Student: A target histidine sits in a loop right beside the strand that the binder pairs with, and that is where I start reading this site. The target is a 2'-5' RNA ligase family protein from Actinomycetes, possibly just one domain, and the design is a 63-residue minibinder.

Target: MTVSVEMFFDPAGDAAVRGLWDRLEAAGLRSLATTTHHEHHPHVTLTVAERITVNDAARRVLAGLLGTELDLPVLGAFPGERSVLFLGATRTPALAAAQRDLYTALGDAIAGAWELYLPEHWVPHCTLAMALDTGELQRAFGALHPHPARTLRVARINLVDVGTGALTPVV

Starting design: SKEIKVLLQLKNNTILIYSDGEYEVEKNPDSDDDDDDDELIEFAIEYAKKLIEADKKGKKFAI

The two are predicted to dock like this:
Amino acid sequence: MTVSVEMFFDPAGDAAVRGLWDRLEAAGLRSLATTTHHEHHPHVTLTVAERITVNDAARRVLAGLLGTELDLPVLGAFPGERSVLFLGATRTPALAAAQRDLYTALGDAIAGAWELYLPEHWVPHCTLAMALDTGELQRAFGALHPHPARTLRVARINLVDVGTGALTPVV
Amino acid sequence: SKEIKVLLQLKNNTILIYSDGEYEVEKNPDSDDDDDDDELIEFAIEYAKKLIEADKKGKKFAI
């Protein structure tokens, strides 16, 4: 089992990201909306692990992130046969501290955390598409022109079953 | 020949990081504005370096 703690946006931010997903689909590309399953939501992931039990301390840390405006100035991709296209978020000192505080608050309530989501490695991002080849990436950047940078407001945080997309509200 | 490992596009500049770890900062062809702020470009370069480290370790990035 793989679970994640994910920041979701207010209705305007959610719609904006889904609009980017729709533009990719209109260009003949598979967006995150249709990748693996159809229950994806626009989000930025705080942590991924084999097991996460959200205790009261962790819930308080997460509640403090509500209303945070994330600046996402980066449209990024790894070139190659399984490239991920994403909006990259600025990791401000406050955001980095909150993410680190989440791990401290969870303590033993998190097990098997993915290395990429540990505080020293965390690269906050909002995924737009996966598994794009070089030609598809070129089309994706074109489809998202002009540059899609935006500010997104955190409105909810959910625990997500990564395999199914099933949500458990946290804050 | 070098392979592009990471491509990060900002409003006015694009960061390319190659398989040998070298990087280039280019002006976007459609941009009529000045370069992006130095601080933002530096952030993007460090962001890309973290992505490359993850790729070298075979870790999944996109969740």

Tutor: That histidine is the target's H147. The binder lays a strand along target L75 and A77, and a helix across F86 and V123. All structures and changes in binding here are computed, not measured. Each candidate is compared with the incumbent, the best design so far.

Student: Binder L51, in the helix, rests on target F78, F86 and V123. Is L51W likely to hurt the interaction?

Tutor: Yes, it likely does. Tryptophan trades F86 for L116, and binder K50 loses its hold on target E120 and V123. The large ring probably crowds the helix.

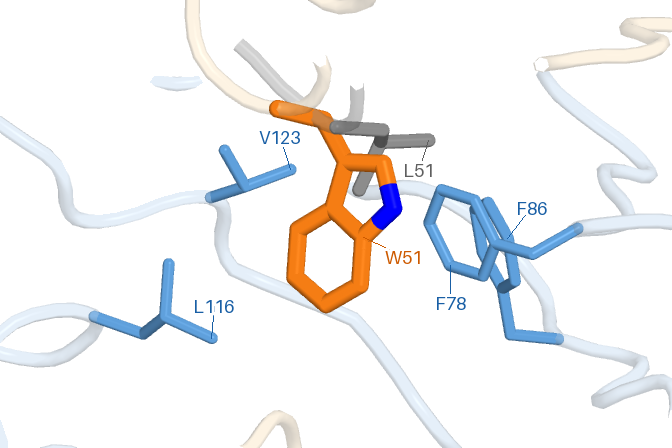
L51W near target F78, F86, L116 and V123, with the old side chain gray, the new one orange and target residues blue. Only one of the repeated predictions is pictured each time, with dashes for its possible hydrogen bonds; the text goes by what most predictions agree on, which may be fewer bonds.

Student: Binder L10, in a loop, touches target V74 and hydrogen-bonds to H147 through its backbone. Does L10R leave predicted affinity intact?

Tutor: No, it drops sharply, and no reliable bound arrangement emerges. A long, charged side chain may be a poor partner for nonpolar V74.

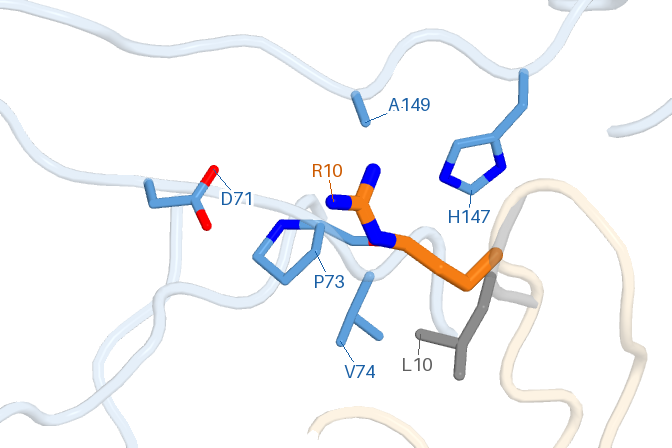
L10R laid onto the earlier design's pose, near target P73, V74 and H147.

Student: Binder L8, in the strand, lies against target V74, G76 and F86. What happens to predicted affinity with L8F?

Tutor: It falls steeply. Phenylalanine meets the same residues, while binder Q9 loses its hydrogen bond to H147. Perhaps the ring is too bulky to let the strand settle.

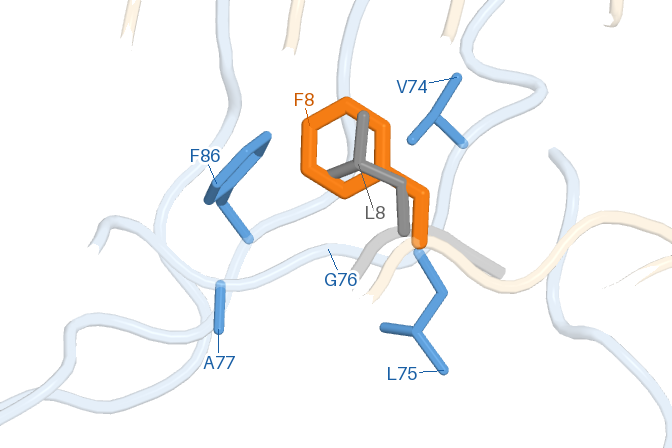
L8F near target V74, G76 and F86.

Student: Binder Q9 pairs its backbone with target L75, touches F141 and hydrogen-bonds to H147. Binder K59 lies on target L116 and E115, forming a salt bridge with the latter. Are Q9E and K59L together likely to hurt?

Tutor: No, they should help, and this candidate becomes the incumbent. E9 keeps the pairing and packing without the H147 bond, and L59 still touches E115 and L116. Leucine may suit nonpolar L116 better, but this comparison cannot divide the credit.

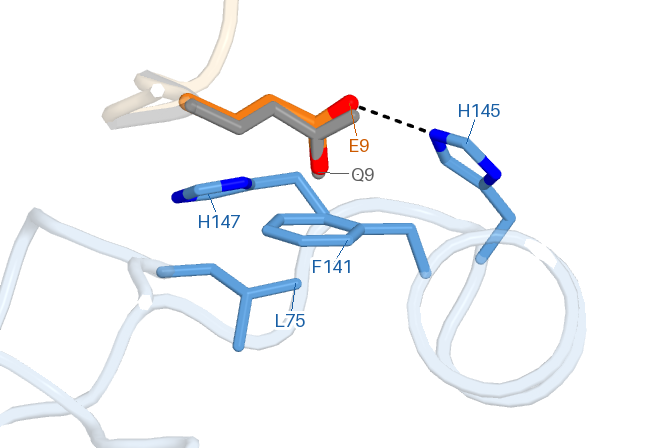
Q9E near target L75, F141 and H147.

Student: Binder E9 now sits by target L75, F141 and H147, and binder F43 leans on T90. Do E9Q and F43I together preserve predicted affinity?

Tutor: No, it drops. Q9 regains the H147 bond, but I43 only grazes T90. Lost helix packing is a plausible cause, though the changes are not separated here.

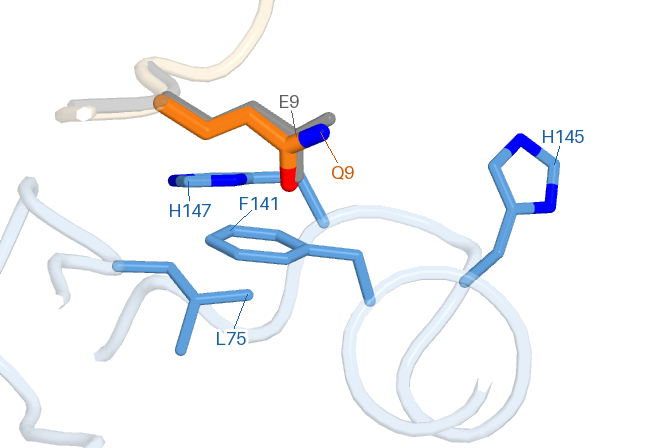
E9Q, made alongside F43I, near target L75, F141 and H147.

Student: The incumbent keeps E9 against target F141 and H147. What does E9D do to predicted affinity?

Tutor: It falls a long way, with no dependable placement for the binder. Aspartate keeps the charge but is shorter and less suited to strands, which may upset both packing and pairing.

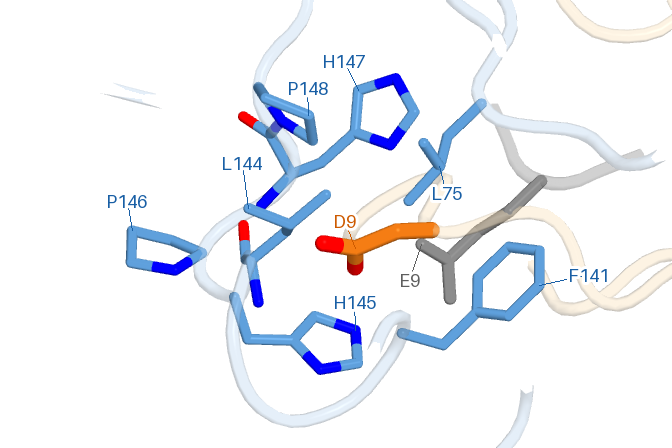
E9D laid onto the earlier design's pose, near target L75, F141 and H147.

Student: At that same position, is E9Q alone likely to hurt?

Tutor: No, the interaction probably stays about the same. Glutamine makes the same contacts with L75, F141 and H147, so the charge seems dispensable. That points to K59L for the earlier gain and F43I for the earlier loss. E9 stays.

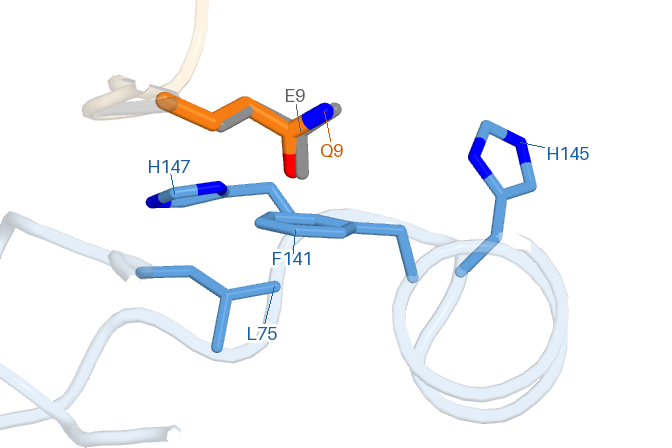
E9Q near target L75, F141 and H147.

Student: Binder L7, in the strand, touches target F141. Is predicted affinity intact after L7F?

Tutor: Yes, roughly. Phenylalanine also meets F141, and either nonpolar side chain seems to cover it adequately. The incumbent keeps L7.

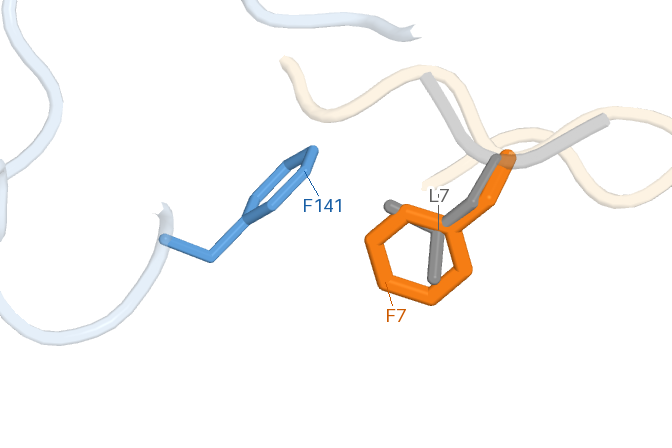
L7F beside target F141.

Student: Binder Y47 lies over target F86, G88 and V123 and hydrogen-bonds to the P124 backbone. In the incumbent, binder A62 touches target V48, W114 and Y117, with a backbone bond to Y117. What is expected from Y47F with A62P?

Tutor: Predicted affinity falls sharply. F47 keeps the packing but has no hydroxyl for P124. P62 shifts to L116 and H125 and loses the Y117 bond. Either loss could be responsible, or both.

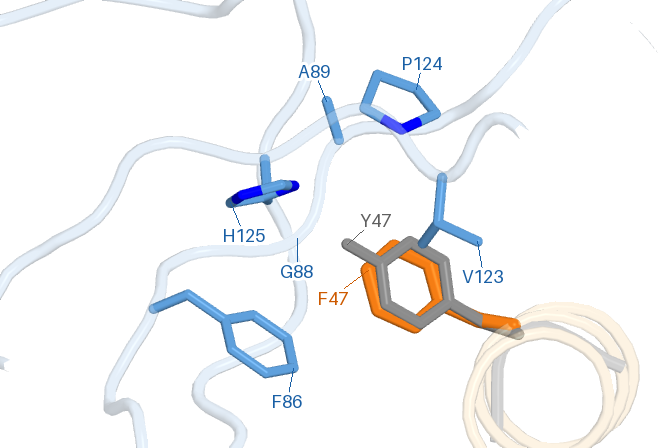
Y47F, made alongside A62P, near target F86, G88, V123 and P124.

Student: With binder A62 still against target V48, W114 and Y117, is A62E likely to hurt?

Tutor: Yes, it likely does. Glutamate moves to M130, and binder I63 takes over alanine's former partners. That nonpolar and aromatic spot probably rejects a larger, charged side chain, so the tail slips.

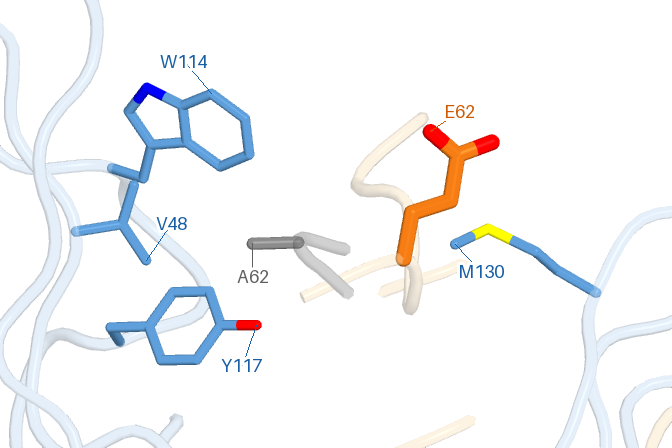
A62E near target V48, W114, Y117 and M130.

Student: Binder V6, in the strand, rests on target P79. Does modelled affinity survive V6I?

Tutor: No, it drops. Isoleucine still meets P79, but binder L8 loses F86 and binder A62 loses V48. Even an extra methyl group may nudge the binder out of position.

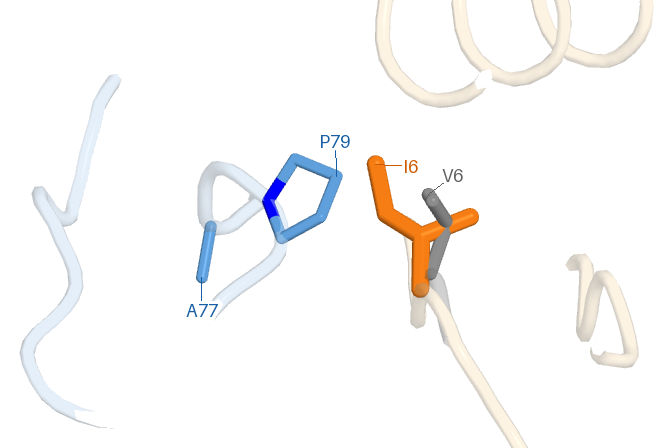
V6I near target A77 and P79.

Student: Binder L8 touches target V74 and F86, and binder L40, in the helix, touches P73. How does predicted affinity respond to L8I with L40F?

Tutor: It falls steeply. I8 keeps V74 but not F86, F40 stays on P73, and the salt bridge from binder K57 to target E115 disappears. The new shapes may reseat the binder, but neither change can be blamed alone.

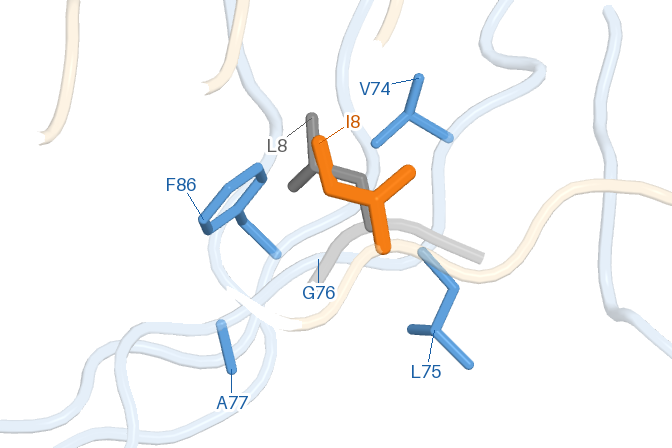
L8I, made alongside L40F, near target V74, G76 and F86.

Student: Binder E9 reaches both F141 and H147 on the target. Is E9A likely to hurt?

Tutor: Yes, the interaction should weaken. Alanine keeps the L75 pairing and touches F141, but appears too short to reach H147.

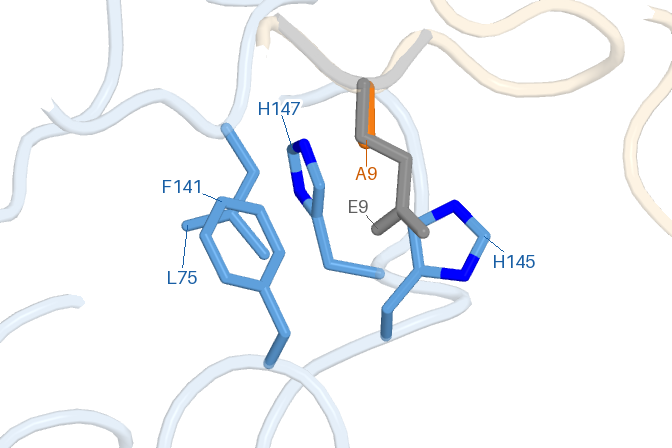
E9A near target L75, F141 and H147.

Student: Binder D55, in the helix, sits against target P79. Does D55V leave predicted affinity intact?

Tutor: No, it drops. Valine touches F78 instead, and binder V6 also leaves P79. The new nonpolar contact apparently cannot make up for uncovering that proline.

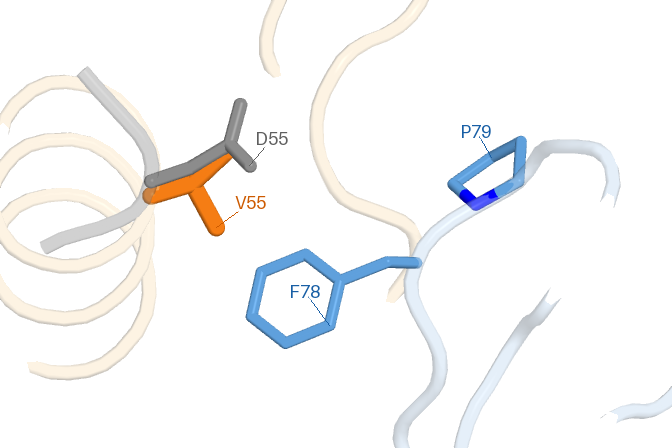
D55V near target F78 and P79.

Student: Binder L10 still rests on target V74. What happens to predicted affinity with L10M?

Tutor: It falls. Methionine only brushes P73, V74 and H147. Since arginine also fares poorly, the position seems to prefer compact, branched leucine to a long, flexible chain.

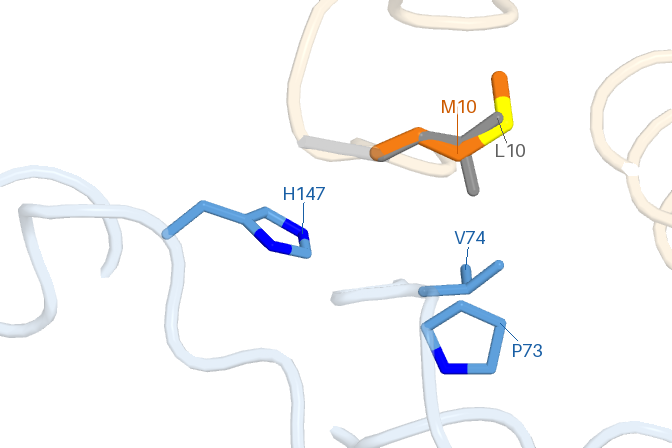
L10M near target P73, V74 and H147.

Student: Back at binder E9, beside target L75, F141 and H147, is E9I likely to hurt?

Tutor: Yes, it likely hurts a great deal. Isoleucine keeps the backbone pairing and touches L75 and F141, but not H147. Binder L8 loses F86 and L10 loses V74, while binder K11 gains bonds to target D71 and P73. The strand seems to shift, and of the residues tried here, only long, polar glutamate and glutamine appear to fit.

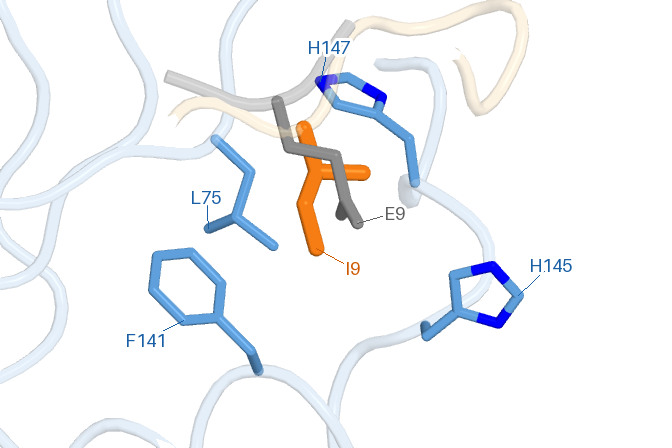
E9I near target L75, F141 and H147.

Student: Binder E53, in the helix, has no consistent target contact. Does E53N preserve predicted affinity?

Tutor: Yes, it is about the same. Asparagine merely grazes target H121, so the position probably contributes little. E53 stays.

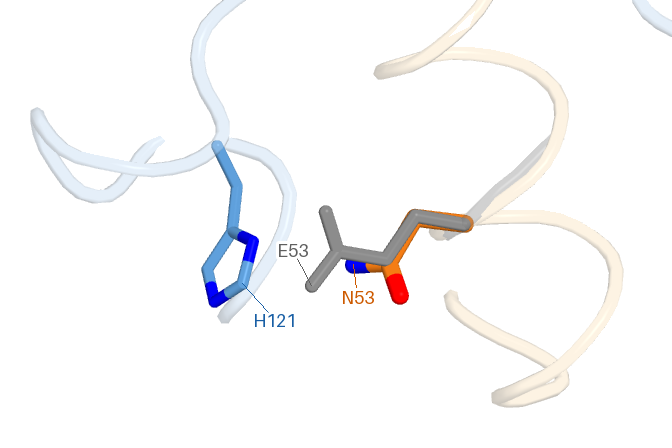
E53N near target H121.

Student: Binder K11, in a loop, only skims target P73 and H147. What does K11Y do to predicted affinity?

Tutor: It falls. Tyrosine settles against H147 and A149, and binder K5 gains P79, so the contacts leave the loss unexplained.

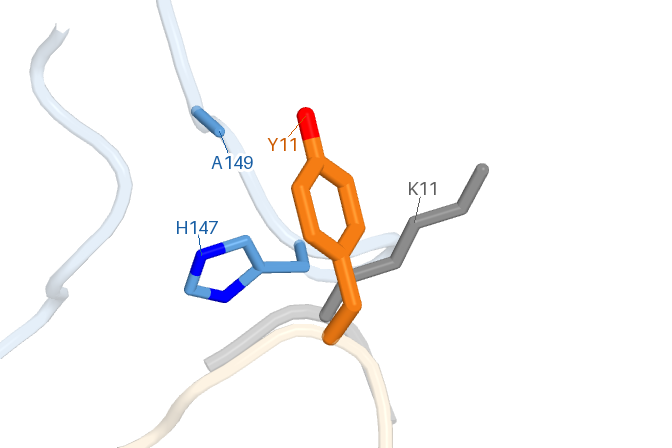
K11Y near target H147 and A149.

Student: Binder F61, in the tail, touches target F78, L116, V123 and H125. Is F61I likely to hurt?

Tutor: No, it should help, and this candidate becomes the incumbent. Isoleucine keeps only F78 and L116. Elsewhere, binder F43 gains target R91 and binder L8 loses F86. The smaller side chain may let the helix and tail sit more comfortably, though the contacts do not establish that.

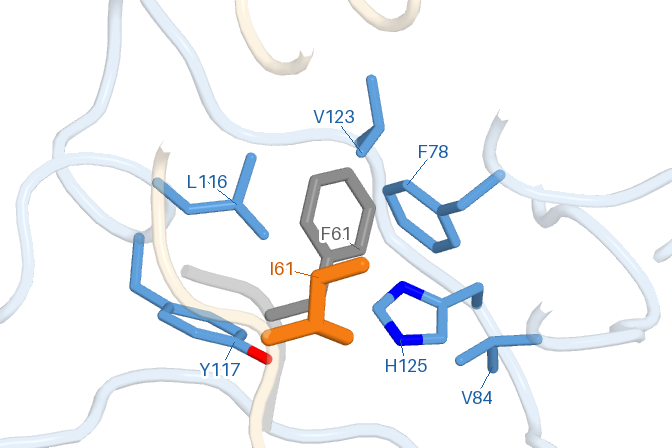
F61I near target F78, L116, V123 and H125.

Student: Which design is best overall?

Tutor: That last candidate, carrying Q9E, K59L and F61I. It is predicted to bind far better than the start, and its interface is modelled with confidence.

Final design: SKEIKVLLELKNNTILIYSDGEYEVEKNPDSDDDDDDDELIEFAIEYAKKLIEADKKGLKIAI

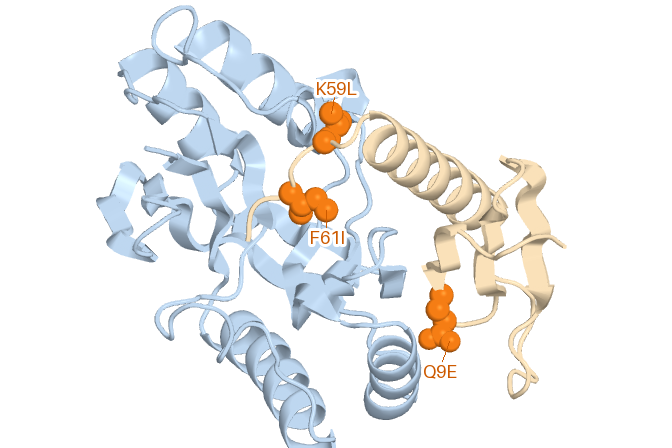
The final complex, with the target pale blue, the binder pale orange and side chains that differ from the start as orange spheres.

Student: So what does this target want from a binder?

Tutor: The predictions favor a strand paired with target L75, with glutamate or glutamine at binder position 9 reaching F141 and H147. Around it they favor valine at 6 against P79, leucine or phenylalanine at 7 against F141, and leucines at 8 and 10 against V74.

In the helix, they favor F43 against target T90, L51 on the F78, F86 and V123 patch, and D55 beside P79. Binder Y47, bonded to the P124 backbone, seems worth keeping, though it is never varied alone. In the tail, they favor aliphatic residues at 59 and 61 around target L116, and a small alanine at 62 against V48, W114 and Y117.

They disfavor more bulk at binder positions 6, 8 and 51, short or beta-branched residues at 9, long flexible chains at 10, tyrosine at 11 and glutamate at 62. Across this site, a side chain that fits is predicted to do better than one that simply touches more of the target.